The binder covers a surface of 6-O-methylguanine-DNA methyltransferase, a DNA repair protein from Saccharomycetales, where short helical stretches meet several loops. This surface mixes nonpolar, polar and charged side chains.

Target sequence: MPSQESQAFYIAVYELCQTIPTGRVTTYGHIALLAGAPANSRQVGTALKTLTTNPNHEFNTSNVPWWRVISSQGKVSLRGKDEMRQQQEKLEQEGVEVTQNGLDKYNIKLSEFGWFEGDEE

Starting binder, a minibinder of 93 residues: EEPFDFEDFRRRMYRRIRDLYDGFFSIEEPTDETLAEFEAEYEALLAELKAAAAKLKELDADDDDLDDVYDIVGFLQYYRRRYRRRYRRYRRR

The predicted pose of the binder on its target:
């Protein structure tokens, strides 16, 4: 099922996520861009949702800061209410302001907390 | 009453933005004129993306489709920042 290219892409996504500074967020689209596949933002989301909780794996939910990746609209992930609450909690622990705009609707000001670096020339 | 082919729109926009980037980054000596041309193309593409987002909202489209449009905006804005940074570095030499 996962091809060699898909596995390499997942590894790139995880490693790029590990470069996001504490207290900052970026978007699925920006990670896709840094990974060399700017049209593949949905695949970045899939890679992050595929993370195992098993700490014996090289990349897992403890060592990849998946909570620092949000939508380009500034929304906390809408995939799974428990994950959304966990994401909010982890971000607030890092000093990122998370605003609730309705039931299960959380936003972050990308103008204040956004990180869009990583490809310096 | 033509259906809006969003996937086709999405593919075309990524190609156009890449072509914009490659075209303007091939210019060895950016000038005030090339910067102005880049900014004009940027504004035209941004307007098309805003119109697509508005149309998707009218059609009550999936939030995932709106996220796709804003991802393209992010891609366009990334190249704009890089071109403007390159222009400033060149002008300082």
């Amino acid at each position: 099922m996962p091809s060699q290219e898909s596995q390499a892409f997942y590894i790139a996504v995880y490693e790029l996520c590990q470069t996001i500074p504490t207290g900052r967020v970026t978007t699925y689209g920006h990670i896709a861009l840094l990974a060399g596949a700017p049209a593949n933002s949905r695949q970045v989301g899939t890679a992050l949702k595929t993370l195992t909780t098993n700490p014996n794996h090289e990349f897992n939910t403890s060592n990849v800061p998946w909570w620092r990746v949000i939508s380009s609209q500034g929304k906390v992930s809408l995939r799974g209410k428990d994950e959304m609450r966990q994401q909010q909690e982890k971000l607030e622990q890092e000093g990122v302001e998370v605003t609730q705009n309705g039931l299960d609707k959380y936003n972050i000001k990308l103008s204040e907390f956004g990180w869009f670096e990583g490809d310096e020339e | 009453e033509e259906p809006f082919d969003f996937e086709d729109f999405r593919r075309r926009m990524y190609r156009r933005i890449r072509d914009l980037y490659d075209g303007f980054f091939s210019i060895e000596e950016p000038t005030d004129e090339t910067l102005a041309e880049f900014e004009a193309e940027y504004e035209a593409l941004l307007a098309e993306l805003k119109a697509a987002a508005a149309k998707l909202k009218e059609l009550d489209a999936d939030d995932d489709d709106l996220d796709d449009v804003y991802d393209i905006v992010g891609f366009l804005q990334y190249y704009r920042r890089r071109y403007r940074r390159r222009y400033r570095r060149y002008r300082r030499r």

Every structure and every conclusion about binding here is computed, not measured.

The target's helices contribute G29, H30, L33, S41 and R42, and its loops contribute P38, A39, S72, Q73, K75 and the region around D119. The binder meets them mainly with helix 3 and partly with helix 1. Each candidate carries one or more replacements in the incumbent, the best binder so far, and is compared with it.

## Candidate 1: positions 68 and 78

Taken together, D to G at position 68 and Y to W at position 78 appear to disfavor predicted binding. In the incumbent, D68 forms a salt bridge with target R42, and Y78 rests against target H30, L33 and D119. The candidate cannot be placed reliably on the target. Glycine removes the charge and tends to loosen helices, while tryptophan needs more room, so either could be responsible.

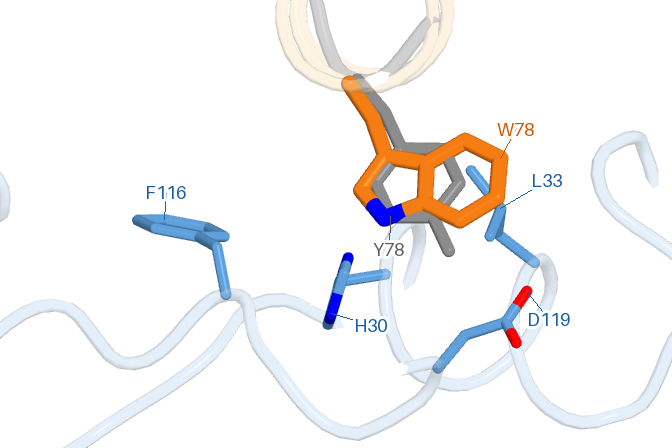
Y to W at position 78, overlaid on the earlier pose near target H30, L33, F116 and D119, with the old side chain gray, the new one orange and target residues blue. Dashes in these pictures mark polar contacts in a single prediction; some don't hold up in repeat predictions, and the text doesn't count them.

## Candidate 2: positions 10, 68 and 75

Swap in R to I at position 10, D to Y at 68 and F to M at 75, and the result is a weaker predicted binder. R10 hydrogen-bonds to the backbone of target A39, and F75 lies against target L33 and P38. Isoleucine's side chain cannot make that bond, and tyrosine lacks the charge that pairs D68 with target R42. With no dependable pose, the three effects cannot be separated.

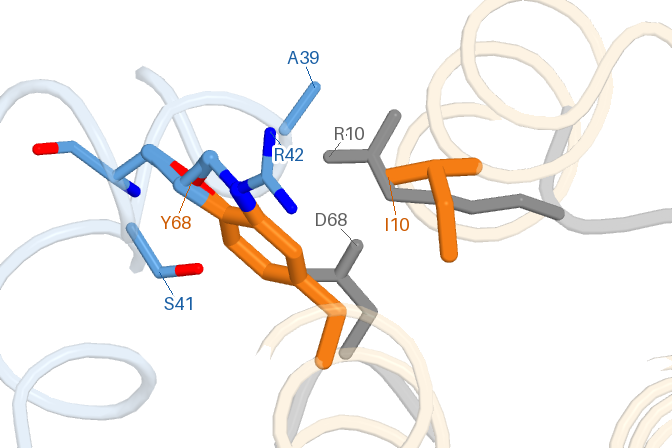
D to Y at position 68 and R to I at 10, with target A39, S41 and R42.

## Candidate 3: position 70

The binder is modified by Y to K at position 70, and its predicted affinity falls. The incumbent's tyrosine lies against target S72 and Q73, whereas the lysine variant finds no convincing placement. This single replacement suggests that a broad ring suits the loop better than a flexible, positively charged chain.

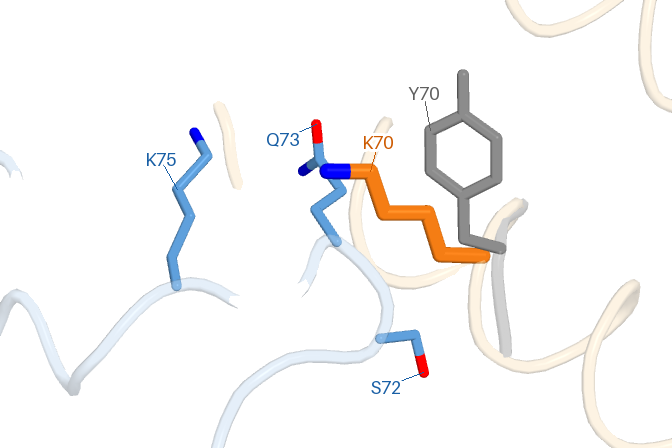
Y to K at position 70, overlaid on the earlier pose near target S72, Q73 and K75.

## Candidate 4: positions 66, 70 and 71

With L to F at position 66, Y to S at 70 and D to P at 71, modelled binding appears diminished. L66 only grazes target Q73, but D71 sits against target G29 and hydrogen-bonds to target S41 and S72. The new binding geometry is uncertain. Plausible causes include losing the ring at 70, losing the carboxylate at 71 and distorting helix 3 with proline.

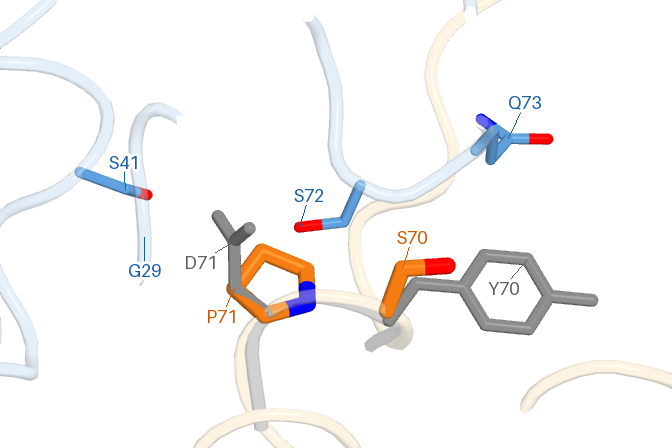
D to P at position 71 and Y to S at 70, overlaid on the earlier pose near target G29, S41, S72 and Q73.

## Candidate 5: positions 71 and 82

The variant with D to G at position 71 and R to Q at 82 is expected to lose affinity. R82 forms a salt bridge with target D119 and touches target E121. Neutral glutamine cannot pair charges, and glycine leaves nothing to reach the target serines that D71 engages. Either loss may explain why no clear pose emerges.

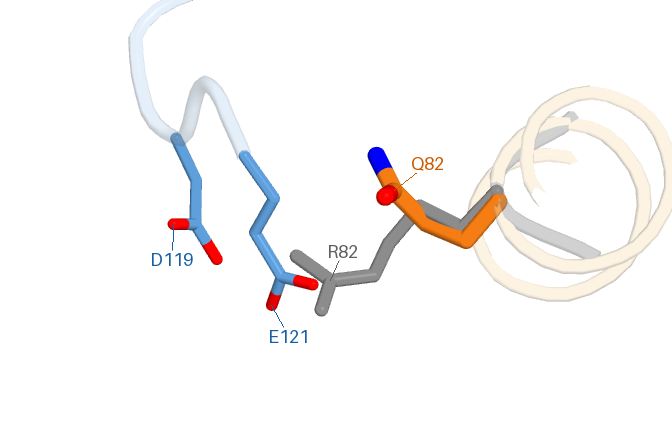
R to Q at position 82, overlaid on the earlier pose near target D119 and E121.

## Candidate 6: positions 10 and 66

As a pair, R to H at position 10 and L to I at 66 appear to work against predicted binding, and the placement becomes unreliable. Histidine is shorter than arginine and may not reach the backbone of target A39. Isoleucine stays nonpolar beside target Q73, a milder change, but this candidate isolates neither replacement.

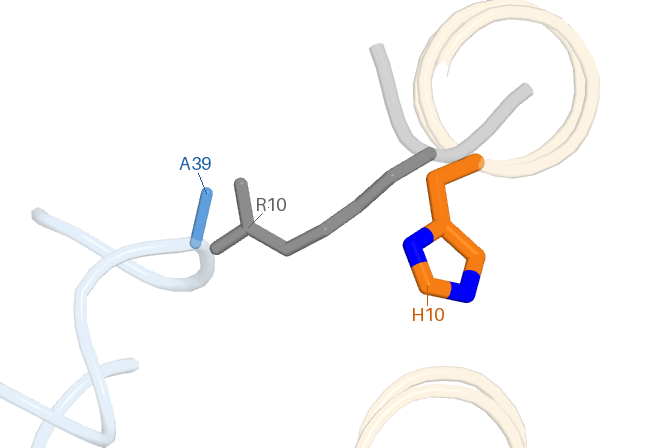
R to H at position 10, with target A39.

## Candidate 7: positions 10, 68 and 82

Introduce R to K at position 10, D to W at 68 and R to L at 82, and the binder ends up weaker in the prediction. Lysine preserves the charge near target A39, but tryptophan and leucine cannot form the salt bridges to target R42 and D119. Removing these well-separated anchors could explain the lack of a settled pose, so little is learned about lysine itself.

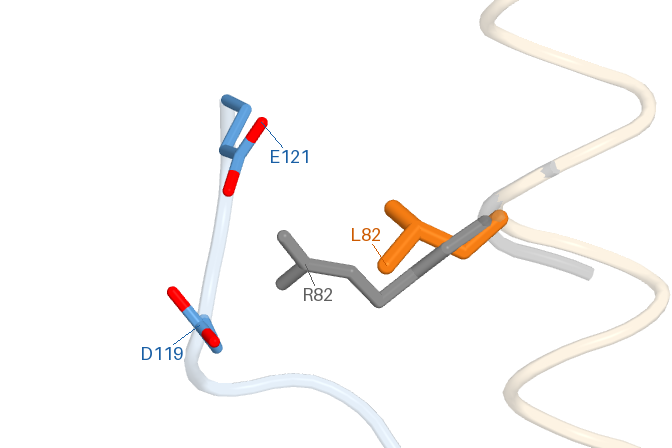
R to L at position 82, overlaid on the earlier pose near target D119 and E121.

## Candidate 8: positions 14 and 66

The binder receives Y to V at position 14 and L to S at 66, and its computed affinity drops. Y14 lies against target P38 and A39 and hydrogen-bonds to the backbone of that proline. The candidate has no trustworthy placement. Both new residues are smaller and less favorable in helices, so reduced contact or weaker helical structure could contribute.

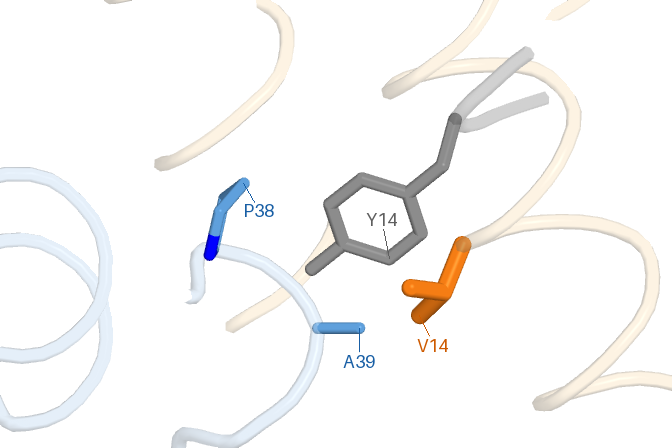
Y to V at position 14, with target P38 and A39.

## Candidate 9: positions 82 and 89

In the presence of R to N at position 82 and R to K at 89, predicted binding appears reduced, and the pose is unresolved. Asparagine cannot reproduce the salt bridge to target D119, while lysine may not match the hydrogen bond from R89 to the backbone of target E121. Every replacement of R82 so far accompanies a loss, though always alongside other changes.

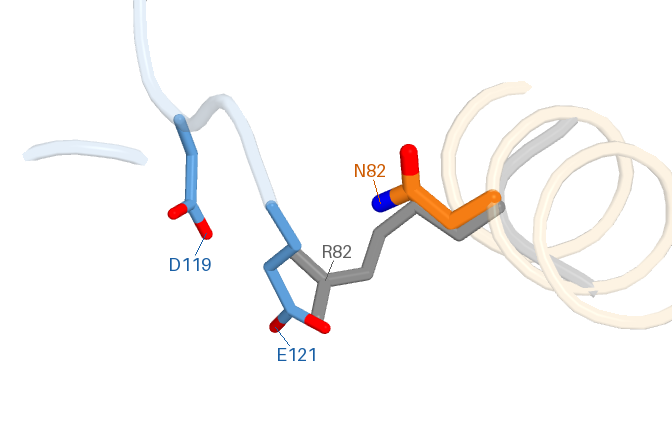
R to N at position 82, overlaid on the earlier pose near target D119 and E121.

## Candidate 10: positions 66 and 67

The candidate with L to T at position 66 and D to F at 67 is predicted to lose affinity. D67 hydrogen-bonds to target Q73, which a phenylalanine ring cannot do. That may be why the binder no longer docks convincingly, although threonine beside the same target residue could share the blame.

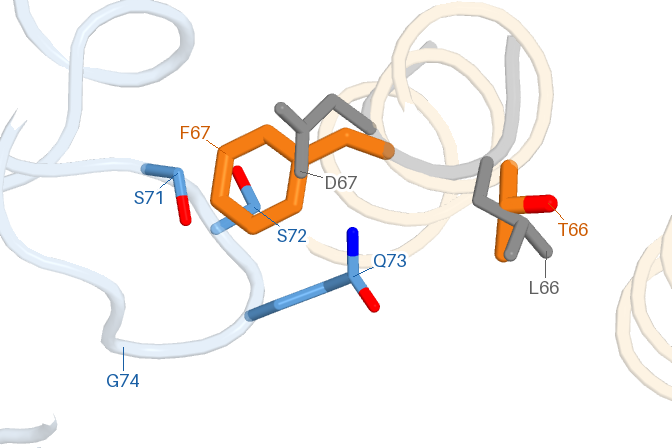
D to F at position 67 and L to T at 66, overlaid on the earlier pose near target S71, S72, Q73 and G74.

## Candidate 11: position 71

Taken on its own, D to S at position 71 appears to disfavor predicted binding and leaves the pose in doubt. Serine can hydrogen-bond, but it is shorter than aspartate and uncharged. Linking target S41 and S72 probably calls for the carboxylate, an inference that also fits the proline and glycine candidates.

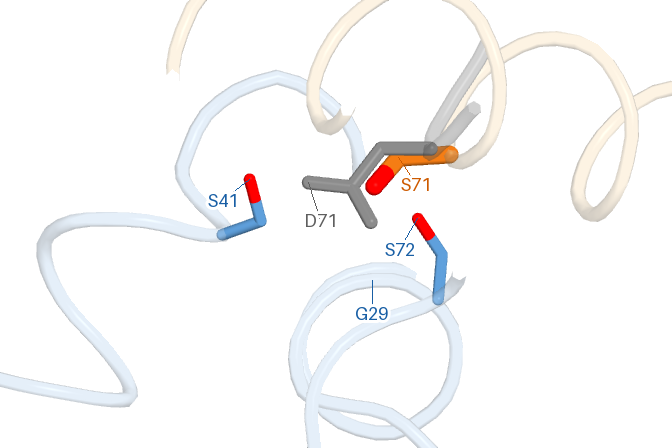
D to S at position 71, with target G29, S41 and S72.

## Candidate 12: positions 22, 31 and 75

Swap in D to R at position 22, T to S at 31 and F to V at 75, and predicted binding is much like the incumbent's. Positions 22 and 31 make no lasting target contact in either form. V75 still touches target L33 and P38, and binder Y79 now meets that leucine too, perhaps compensating for the smaller side chain. The starting design remains the incumbent.

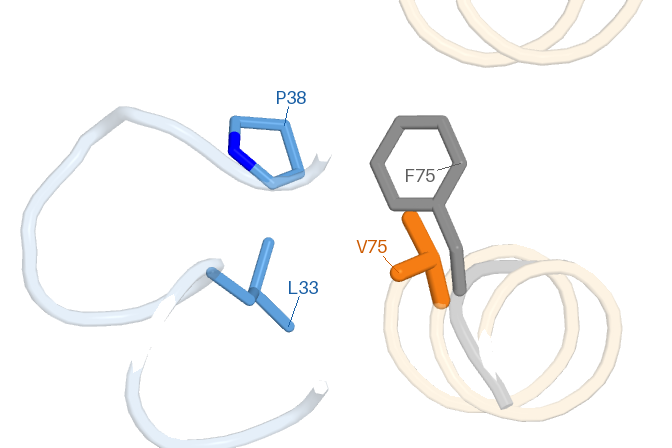
F to V at position 75, with target L33 and P38.

## Candidate 13: position 21

The binder is modified by Y to K at position 21, and its predicted affinity rises. Neither residue on helix 1 keeps steady contact with the target, so the contacts do not explain the gain. An effect on the binder's own fold or charge is possible. This candidate becomes the incumbent.

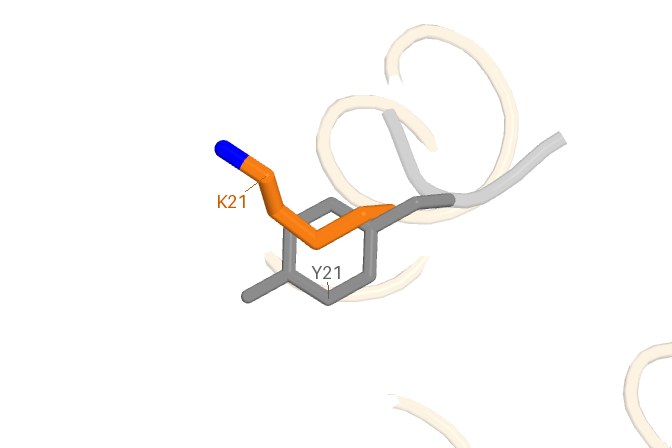
Y to K at position 21, with no target residue close enough to be drawn.

## Candidate 14: positions 10 and 68

With R to H at position 10 and D to E at 68, computed binding appears diminished, and no reliable pose remains. Glutamate keeps the negative charge but extends it, which may misalign the salt bridge to target R42. Histidine may instead lose the bond to target A39, as suspected in candidate 6. The incumbent stays.

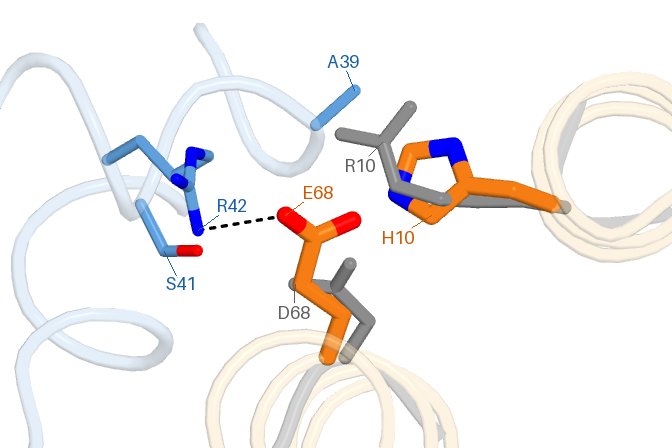
D to E at position 68 and R to H at 10, with target A39, S41 and R42.

## Candidate 15: positions 66 and 72

The variant with L to I at position 66 and I to M at 72 is expected to gain affinity. I66 sits against target Q73, which leucine only grazed, while binder position 72 makes no steady target contact before or after. Binder F75 gains contact with target G29, and Y79 with target L33, but Y14 loses both its packing and its hydrogen bond at target P38.

The pattern suggests that helix 3 seats more closely, though neither replacement can take sole credit. It also makes histidine at 10 the likelier problem in candidate 6. Both replacements enter the incumbent.

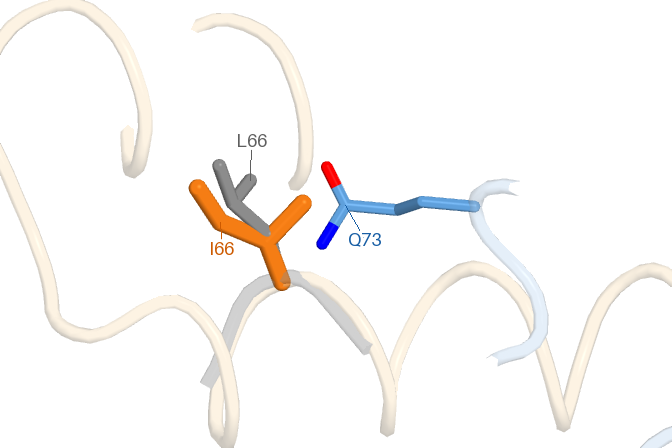
L to I at position 66, with target Q73.

## Candidate 16: position 59

By itself, L to E at position 59 appears neutral for predicted binding. This helix 2 position has no persistent target contact with either side chain, which may be why it tolerates a new charge. The incumbent is unchanged.

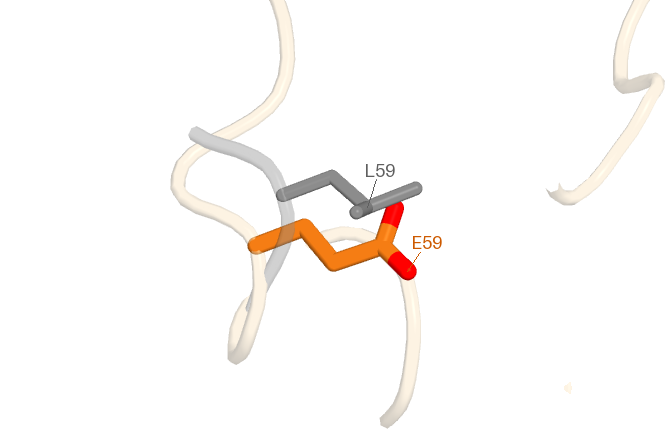
L to E at position 59, with no target residue close enough to be drawn.

## Candidate 17: positions 14, 59 and 64

Swap in Y to L at position 14, L to E at 59 and D to F at 64, and the result is a stronger predicted binder. L14 preserves the contact with target A39, and E59 stays clear of the interface. Like the aspartate before it, F64 lies against target R42 and hydrogen-bonds to it through the binder's backbone, a bond that needs no acidic side chain.

An aromatic ring can stack favorably on arginine, but the contact partners are unchanged and do not establish the cause. Since the replacement at 59 is neutral alone, the gain probably involves 14, 64 or both. All three are carried forward.

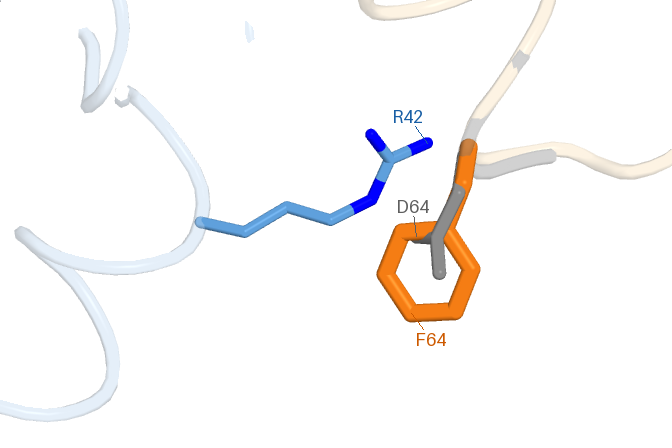
D to F at position 64, with target R42.

## Candidate 18: position 20

In the presence of L to M at position 20, predicted binding appears diminished. Neither side chain maintains contact with the target, so the interface offers no explanation. Methionine may alter how helix 1 packs within the binder. The incumbent stays.

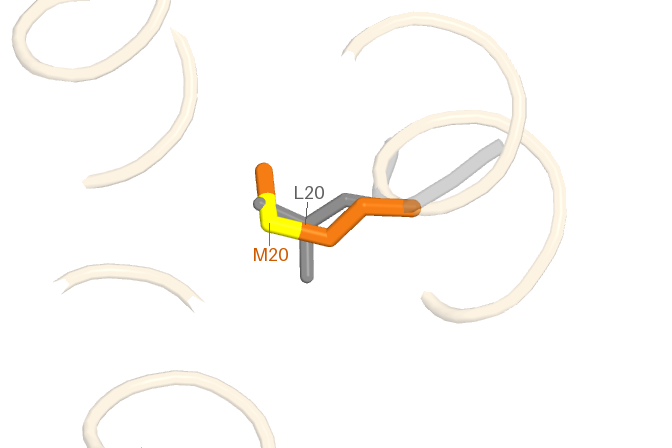
L to M at position 20, with no target residue close enough to be drawn.

## What the target wants from a binder

Candidate 17 is the best design, with a confidently modelled interface and far better predicted binding than the start. It carries Y to L at position 14, Y to K at 21, L to E at 59, D to F at 64, L to I at 66 and I to M at 72.

Final binder: EEPFDFEDFRRRMLRRIRDLKDGFFSIEEPTDETLAEFEAEYEALLAELKAAAAKLKEEDADDFDIDDVYDMVGFLQYYRRRYRRRYRRYRRR

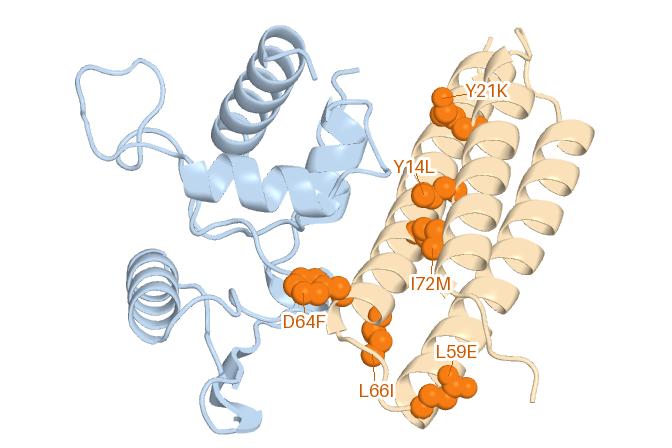
The final complex, with the target pale blue, the binder pale orange and the side chains that differ from the start shown as orange spheres.

The predictions favor a helix that presents acidic, nonpolar and basic groups in turn. Single replacements give the clearest support to binder D71, which links target S41 and S72, and to the ring of Y70 against target S72 and Q73. Combined replacements suggest keeping D67 for target Q73, D68 for target R42 and R82 for target D119. Binder D63 pairs with target K75 and R81 bonds to the backbone of target F116, though neither is tested.

Nonpolar contact comes from binder F75, Y78 and Y79 around target L33, from I66 against target Q73, F64 against target R42 and L14 against target A39. Position 75 accepts valine in one combination. Binder R10 supplies a hydrogen bond to the backbone of target A39, despite lying near the like charge of target R42.

The predictions argue against serine at binder position 71 and lysine at 70 and, less directly, against removing the charges at 68 and 82 or putting glycine or proline in the contact helix. They also favor lysine at 21 and retaining leucine at 20, so positions away from the interface cannot be assumed neutral.